# Antibody Fv swaps at a loop and helix of C. elegans LAMTOR2

The surface covered by the starting antibody Fv comprised a loop, the helix following it and a neighboring strand of the Ragulator complex protein LAMTOR2 homolog from Caenorhabditis elegans. All structures and binding outcomes described here were computed, and none was measured.

Target sequence: MLKQKALVDVLGQVNTSGVDGSWLFNKEGLLLAYVGSEQKAVASNVSSALIASVWAALERRANDLKETILVLENGVIGCTLVARTMLLAVKADKSADLGMVRAKLHTLAAYLEQPILSISHDLG

Starting Fv: VH: QVQLVQSGAEVKKPGASVKVSCKASGYTFIDFSIHWVRQAPGQGLEWMGRIAIWSGYTKYAPRLQDRVTMTRDTSTSTVYMELSSLRSEDTAVYYCARSDHYGIDYWGQGTTVTVSS VL: DVVMTQSPLSLPVTLGQPASISCKSSQSLLNPNGINLLNWFQQRPGQSPRRLIYEASNRSSGVPDRFSGSGSGTDFTLKISRVEAEDVGVYYCMQDRYTPFTFGQGTRLEIK

The predicted pose of the binder on its target:
């Protein structure tokens, strides 16, 4: 079972090299954890609820949505599915390379896959 | 195979401008940055700047900031470096170089720019 | 700007013997995540530079294991355990922690 502290520590590991925020939340937008340099800046522009709404809209049109990249005026948000039940998102500014954003998403999602599956099974 | 192929040698007069191209292949162009580094004859390496391809974000060395412009064309996978108000001390080999997640890794073949009256 | 100082600037070496090149930075290259943002490049005569080492100690793909990097903070070393004829060239350290990124002056390795 993941503890809140451990989850925050894991999310914080990707916040380097132009990445300045990471979120774990459910498909309804309920935030489980967030680590970032400026929480109000994220809340003022993009929230887990907004990302979840965009995901849901895209998922209705795709057969198997795995990843999306949201290009913003001042940066980018990468979002991916973890264990079919959770969304993991990473925010980066314009100076960050897109390949690095994708690599951080995929590494962190892979790390979280089994812990999240265990939680989903226990709750089910 | 990652490749960076640069345009050919240039001879310029002081006060002119030069634009060097760098065509990338063998990888996903928009995922990475391109840097420009120059080397004067018999001298070491000088970093000129970086362009993040997806966003067009640029960061230039302060010494060159007023004279250098880096742009990209994602439809042709090509980066351009333009240096204006050329001086004799700008005579150098100009390299483009890709950075991966760990820094500069693959370099182009270099483009010789000679500035002489 | 971060000043990168290499020594020696000229390094004559007998084939098969070890070689060592020092690189010192005017500021620490250790980032908050404990990573040293220091790279080593090799430039053979008439060729473009090639990355040997990234993050102070990691060999790039295809680089022979006779090359190794070490050090932390402001002091770094590139070692070649057994110099071969193909190792002739100029070696540069470069820091990529602070813009502008800066290179050492270069160390010319020659076979004596």

Residues were numbered sequentially along each chain, not by an antibody scheme.

At the start, target Asp97 formed hydrogen bonds with heavy-chain Ser33 and a salt bridge with heavy-chain Arg50. Heavy-chain Trp54, Ser55 and Tyr57 of CDR-H2 gathered around target Lys94, while heavy-chain Asp31 (CDR-H1) and His101 (CDR-H3) met the helix near target Gly99. Each design was compared with the parent sequence, meaning the best one found up to that point.

## CDR-H3 and CDR-H1 along the target helix

The first design changed heavy-chain Ser99, which grazed target Asp97 from CDR-H3, to His. Here the swap raised predicted binding, and it was carried forward. His99 made no closer contact, but heavy-chain Asp31 gained a backbone hydrogen bond to target Leu98, and heavy-chain Phe32 took over from His101 against target Gly99. The benefit may have come indirectly, from a resettling of neighboring loops.

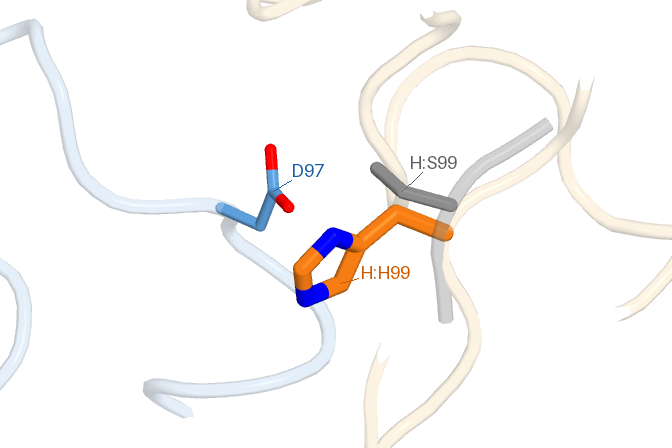
Heavy-chain Ser99 to His beside target Asp97, with the old side chain gray, the new one orange and the target blue. Throughout, dashed lines are the polar contacts of just the one model drawn; the description keeps to bonds found in a majority of the models.

Heavy-chain Ile30, resting against target Leu98 in CDR-H1, was swapped to Phe. For this variant, computed affinity held steady, and the parent sequence stayed. Phe30 met the same leucine, as now did heavy-chain Asp31, and light-chain Asn33 settled against target Gln13. One hydrophobic side chain apparently served as well as the other.

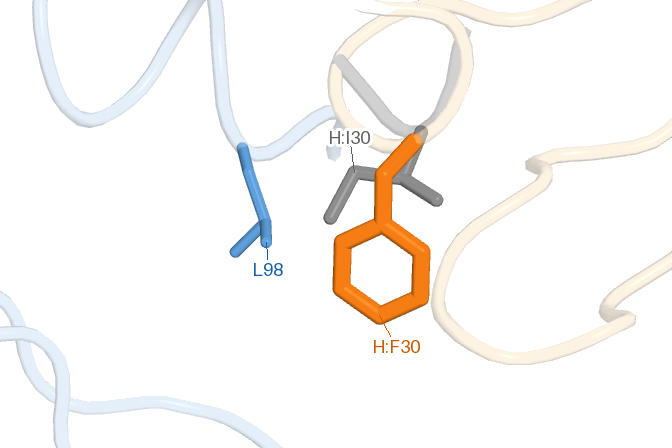
Heavy-chain Ile30 to Phe beside target Leu98.

The next design paired heavy-chain Ile30 to Thr, at target Leu98, with heavy-chain His101 to Tyr, where histidine had skimmed target Gly99, Met100 and Ala103. With both in place, the modelled binder appeared to match the parent sequence, and neither was kept. Tyr101 lay against Gly99 and Ala103, whereas Thr30 scarcely reached Leu98 and heavy-chain Asp31 lost its bond there. A gain and a loss may have cancelled.

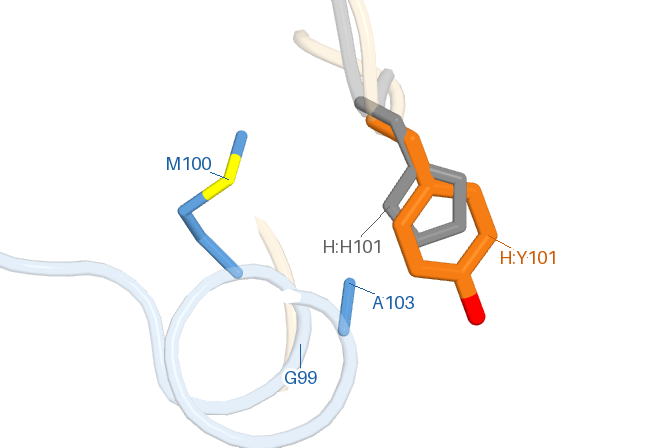
Heavy-chain His101 to Tyr beside target Gly99, Met100 and Ala103.

## CDR-H2 and the flanking backbone contacts

Heavy-chain Ser55 to Trp was combined with light-chain Asn33 to Tyr in CDR-L1. The old residues had hydrogen-bonded to the backbones of target Lys94 and Gln13, respectively. Per the model, the pair probably impaired recognition of the target. The pose shifted: Trp55 took over target Gly75 and Val76 from heavy-chain Trp54, and Tyr33 reached target Gly12, Asn15 and Val35 through Ser37. The added bulk may have forced a poorer fit despite the new contacts, though neither swap was isolated.

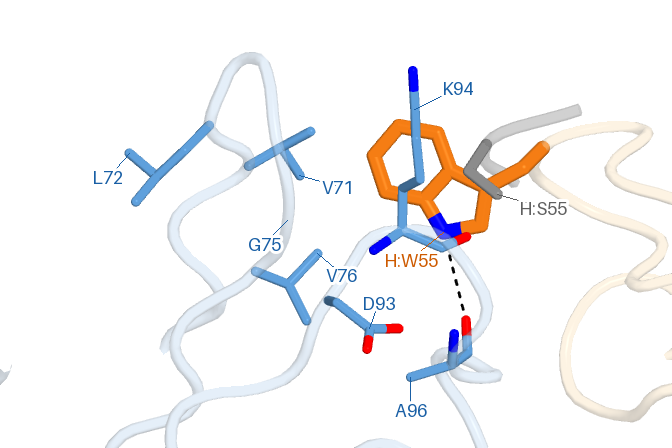
Heavy-chain Ser55 to Trp near target Gly75, Val76, Lys94 and Ala96.

Heavy-chain Trp54 was swapped to Gln. The tryptophan had nestled among target Val71, Gly75, Val76, Lys94 and Leu98 and hydrogen-bonded to the Ala96 backbone. Here the swap lowered predicted binding. Gln54 retained only Leu98, and light-chain Asn33 moved its bonding from target Gln13 to Gly12 and Asn15. Glutamine was probably too small to cover this largely nonpolar patch.

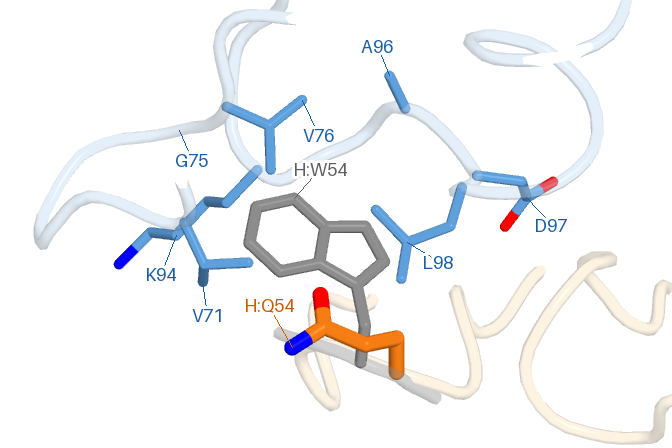
Heavy-chain Trp54 to Gln near target Val71, Gly75, Val76, Lys94 and Leu98.

Heavy-chain Asp31 to Asn came with light-chain Asn33 to Leu. Asp31 had made backbone hydrogen bonds with target Leu98 and Gly99 and a salt bridge with Arg102, while Asn33 had bonded to target Gln13. For this variant, computed affinity declined sharply. The Fv could not be placed reliably, so its contacts were unknown. Removing a charge and a hydrogen-bonding amide together may have loosened separate parts of the interface.

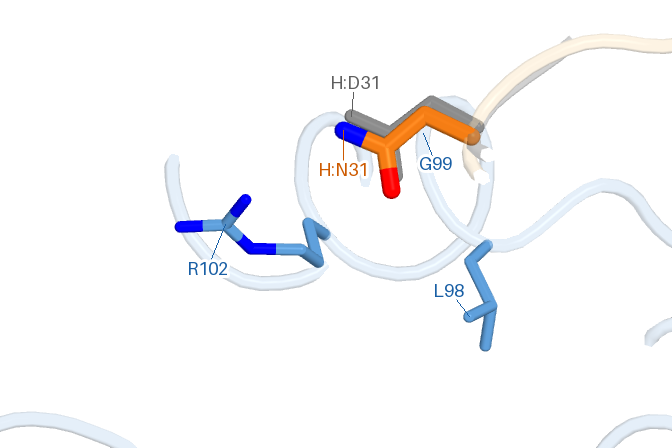
Heavy-chain Asp31 to Asn with target Leu98, Gly99 and Arg102.

Heavy-chain Trp54 to Met and Ser55 to Asp altered the residues covering the target strand and Lys94. With these in place, the binder was predicted to fall far short of the parent sequence. No trustworthy binding arrangement emerged. Loss of the broad indole ring, or a carboxylate placed beside the target backbone, could have been responsible.

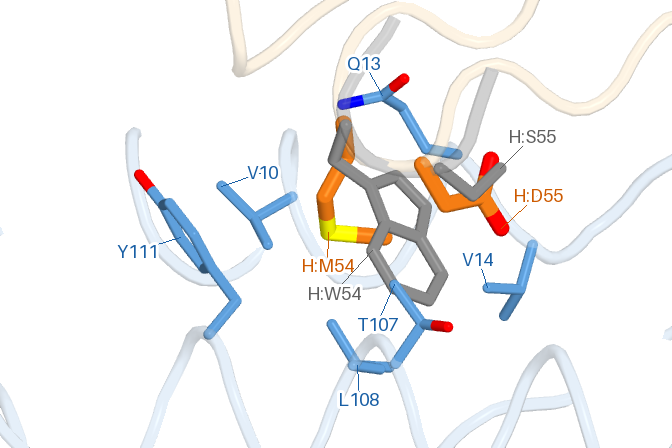
Heavy-chain Trp54 to Met and Ser55 to Asp, with the parent overlaid on the variant's pose, near target Val10, Gln13, Val14, Thr107, Leu108 and Tyr111.

## CDR-L1 and the heavy-chain residues facing the helix

Light-chain Asn31, which had no stable contact with the target, was swapped to Asp. Per the model, this probably enhanced recognition, and it entered the parent sequence. The aspartate also stayed clear of the target, although light-chain Asn33 now leaned against target Gln13. A change in loop shape or charge was plausible, but direct contacts did not explain the gain.

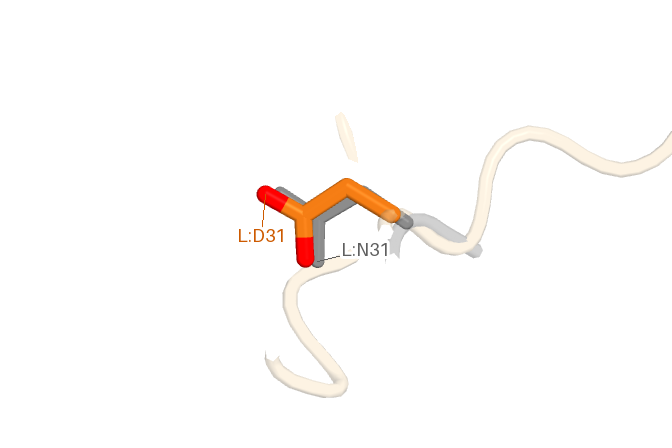
Light-chain Asn31 to Asp, with no target residue near enough to draw.

Heavy-chain Ile30 to Thr and His101 to Tyr were then applied to this parent, in which Ile30 brushed target Leu98 and His101 skimmed Gly99, Met100 and Ala103. Here the pair kept predicted binding steady and was not retained. Thr30 remained marginal, Tyr101 rested on Ala103, and heavy-chain Trp54 added contact with target Asp97. Opposing effects were again possible.

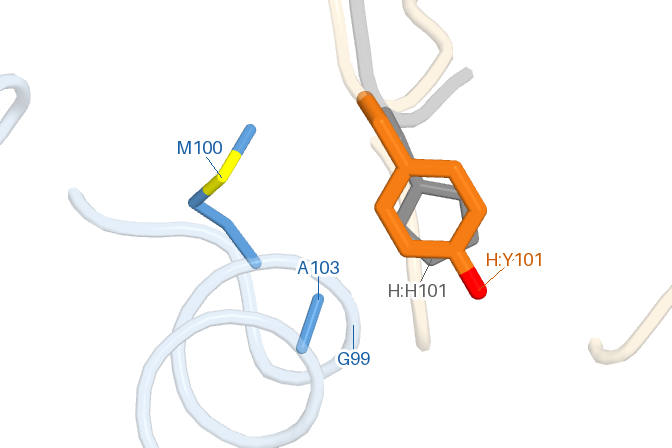
Heavy-chain His101 to Tyr near target Gly99, Met100 and Ala103.

Heavy-chain Ile30 to Thr was next made alone, at the fringe of target Leu98. For this variant, computed affinity declined. Thr30 still brushed Leu98, while light-chain Asn33 eased away from target Gln13. The local contacts explained little, though a small polar residue may suit the leucine less well. By comparison, Tyr101 had probably offset this cost in the preceding design.

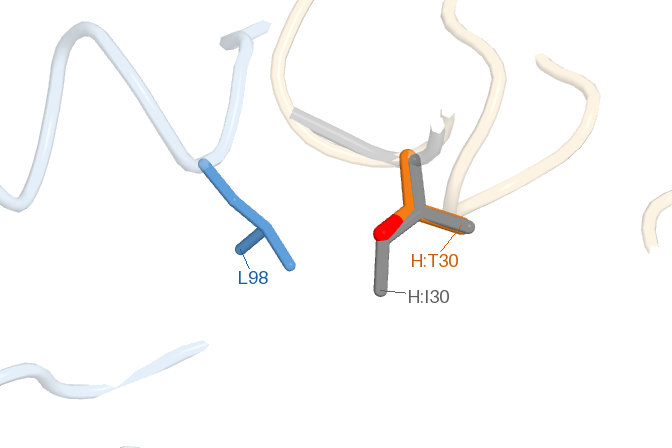
Heavy-chain Ile30 to Thr beside target Leu98.

Heavy-chain His101 to Tyr, at the loose contact with the target helix, was combined with light-chain Pro32 to Asn, at a position with no lasting target contact. With both in place, the modelled binder appeared to outbind the parent sequence slightly, and both were kept. Tyr101 lay against target Met100 and Ala103, whereas Asn32 found no steady partner. The larger ring plausibly suited these nonpolar side chains, but replacing the proline could also have contributed.

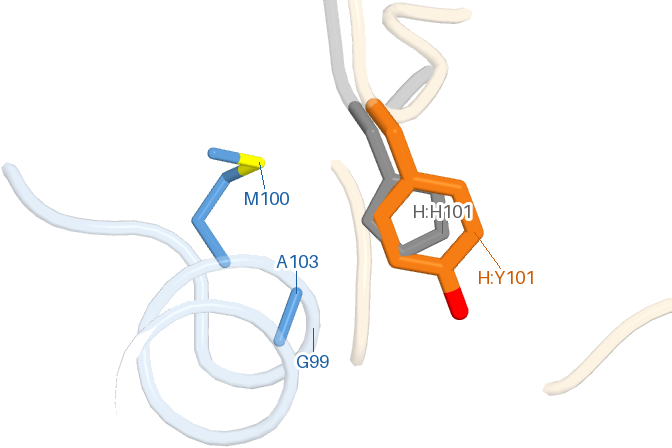
Heavy-chain His101 to Tyr facing target Gly99, Met100 and Ala103.

Light-chain Asn33, which lay against target Gln13 and hydrogen-bonded to its backbone, was swapped to His. Per the model, this probably impaired recognition. His33 touched target Gln13 and Thr16, and its hydrogen bond moved to the Gly12 backbone. The ring may have fitted this edge less comfortably than a compact side chain.

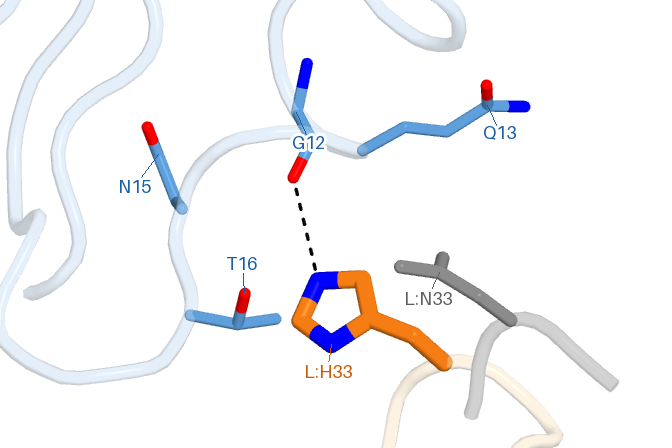
Light-chain Asn33 to His near target Gly12, Gln13, Asn15 and Thr16.

Light-chain Asn33 to His, at target Gln13, was then joined by heavy-chain Asp105 to Ala, a CDR-H3 position lacking steady target contact. Here the swaps lowered predicted binding. His33 met target Gln13 and Thr16 without a hydrogen bond, and Ala105 stayed off the interface. The histidine could have accounted for the loss, leaving the effect of Ala105 unresolved.

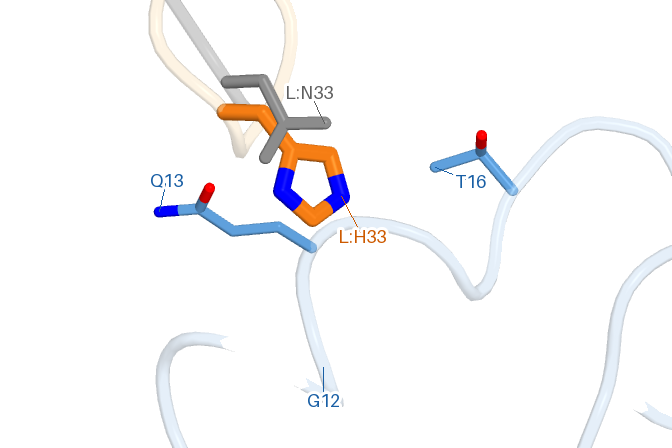
Light-chain Asn33 to His near target Gly12, Gln13 and Thr16.

Another design combined light-chain Asn33 to His, again at target Gln13, with heavy-chain Tyr101 to Asn, replacing the ring on target Met100 and Ala103. For this variant, computed affinity declined. His33 preserved the Gln13 backbone bond and reached target Thr16, but Asn101 only skimmed the helix. Reduced nonpolar coverage and the histidine may both have played a part.

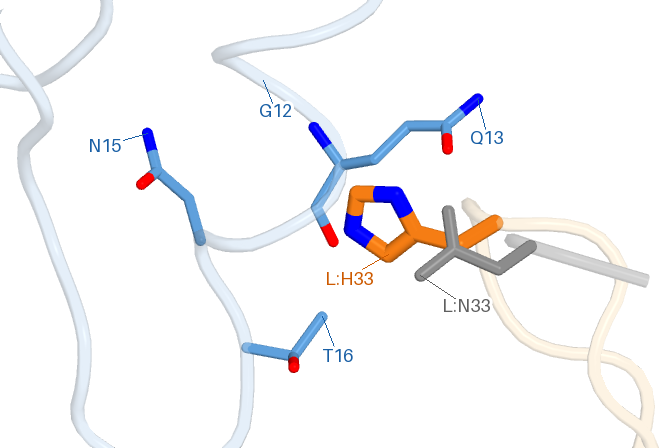
Light-chain Asn33 to His beside target Gly12, Gln13, Asn15 and Thr16.

## Around target Asp97, Leu98 and Gln13

Heavy-chain Ile30 to Thr was paired with heavy-chain Phe32 to Trp. Ile30 had grazed target Leu98, and Phe32 had covered Gly99. With these in place, the binder was predicted to outbind the parent sequence slightly, and both were carried forward. Trp32 spread across target Asp97, Gly99 and Met100, while Thr30 remained peripheral. Glycine leaves room for a broad ring to approach the helix, and Thr30 alone had been unfavorable, so Trp32 was the likelier contributor, although it was never tested alone.

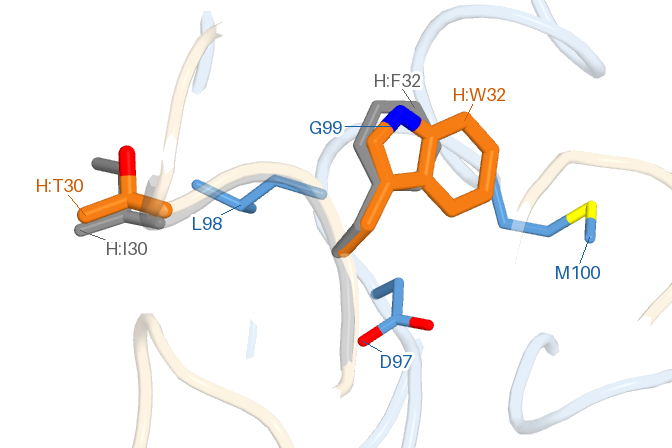
Heavy-chain Phe32 to Trp and Ile30 to Thr beside target Asp97, Leu98, Gly99 and Met100.

Heavy-chain His99 to Ala accompanied light-chain Asn33 to Thr. His99 had brushed target Asp97, and Asn33 had bonded to the target Gln13 backbone. Per the model, the pair probably left recognition intact, and the parent sequence stayed. Ala99 still brushed Asp97, while Thr33 lost the bond and only grazed target Gln13 and Thr16. Heavy-chain Asp31 regained its bond to target Leu98 and heavy-chain Trp54 reached target Val71, which may have compensated.

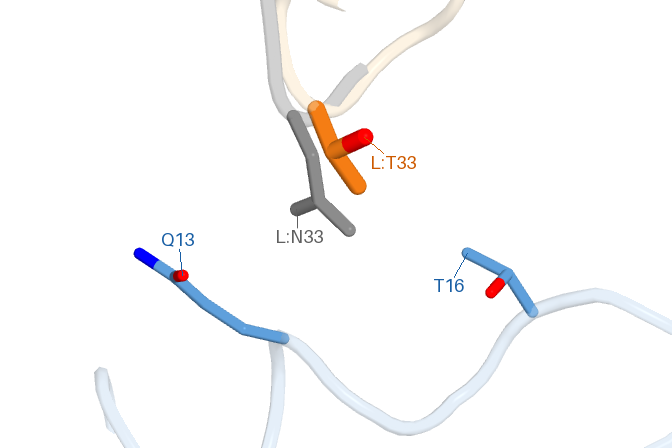
Light-chain Asn33 to Thr near target Gln13 and Thr16.

Heavy-chain Asp31 to Asn was made alone. In this parent, Asp31 lay against target Gly99 and bonded to its backbone, with no salt bridge to Arg102. Here the swap kept predicted binding steady and was not adopted. Asn31 made backbone bonds with target Leu98 and Gly99, and heavy-chain Arg50 recovered its salt bridge with target Asp97. Backbone bonds need no side-chain charge, which probably explained the tolerance. The earlier steep loss may therefore have reflected light-chain Leu33, the combination, or that parent's Arg102 bridge.

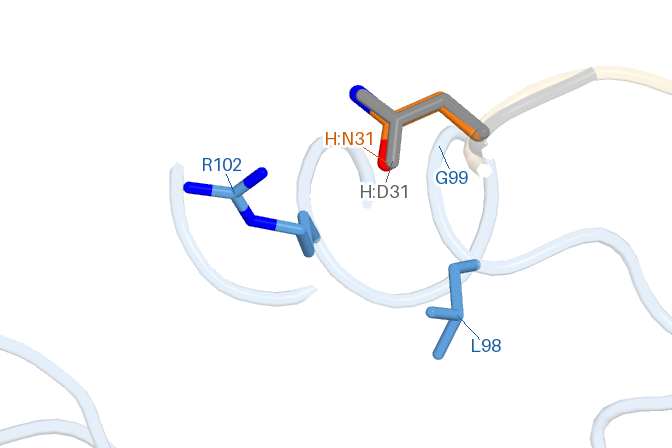
Heavy-chain Asp31 to Asn beside target Leu98, Gly99 and Arg102.

Heavy-chain Thr30 to Trp was combined with heavy-chain Trp54 to Arg. Thr30 had scarcely reached target Leu98, whereas Trp54 had touched Gly75, Val76, Lys94, Asp97 and Leu98 and bonded to Ala96. For this variant, computed affinity held steady, and the parent sequence remained. Trp30 rested on Leu98, Arg54 retained Val76 and Leu98, and heavy-chain Asp31 gained a backbone bond to Leu98. The long arginine chain may have partly replaced the ring, with Trp30 perhaps making up the difference.

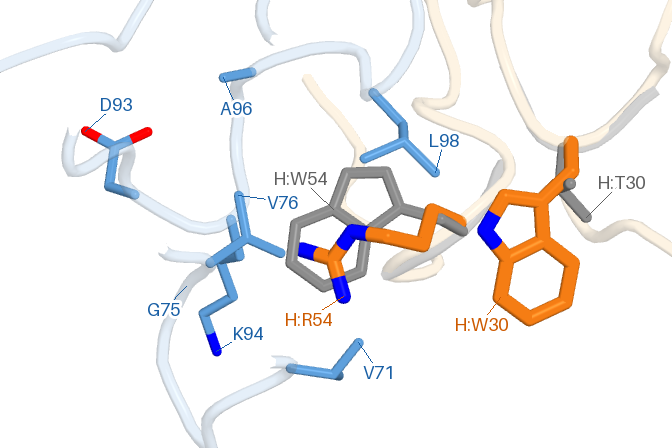
Heavy-chain Trp54 to Arg and Thr30 to Trp near target Gly75, Val76, Lys94, Ala96 and Leu98.

## The whole interface

The best design carried heavy-chain Ile30 to Thr, Phe32 to Trp, Ser99 to His and His101 to Tyr, with light-chain Asn31 to Asp and Pro32 to Asn. Its predicted binding was far better than that of the starting Fv, and its interface was modelled with moderate confidence.

Final Fv: VH: QVQLVQSGAEVKKPGASVKVSCKASGYTFTDWSIHWVRQAPGQGLEWMGRIAIWSGYTKYAPRLQDRVTMTRDTSTSTVYMELSSLRSEDTAVYYCARHDYYGIDYWGQGTTVTVSS VL: DVVMTQSPLSLPVTLGQPASISCKSSQSLLDNNGINLLNWFQQRPGQSPRRLIYEASNRSSGVPDRFSGSGSGTDFTLKISRVEAEDVGVYYCMQDRYTPFTFGQGTRLEIK

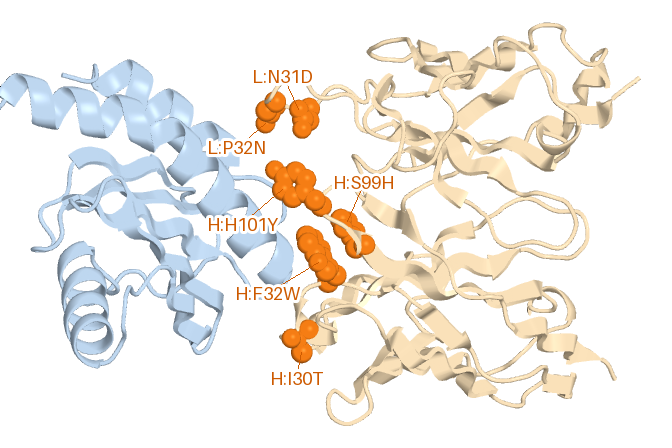
The final complex, with the target pale blue, the binder pale orange and side chains that differ from the start as orange spheres.

The predictions favored large side chains over the target's strand and helix. Heavy-chain Trp54 covered the patch around target Val76 and Leu98, while heavy-chain Trp32 and Tyr101, each adopted alongside another swap, covered target Gly99, Met100 and Ala103. Polar contacts held the loop and the start of the helix: heavy-chain Ser33 bonded to target Asp97, and heavy-chain Arg50, Ser55 and Asp31 to the target backbone. Heavy-chain Ser33, Arg50 and Tyr57 were never varied, and heavy-chain position 31 accepted Asp or Asn in the final background. Heavy-chain His99 and light-chain Asp31 were favored over the starting residues, apparently for indirect reasons.

At target Gln13, the predictions favored a compact polar residue in light-chain position 33, with Thr tolerated in one pairing and every design bearing His, Tyr or Leu faring worse. They also argued against Gln at heavy-chain position 54, Thr at heavy-chain position 30 on its own, and the paired swaps that put bulk or negative charge at heavy-chain position 55.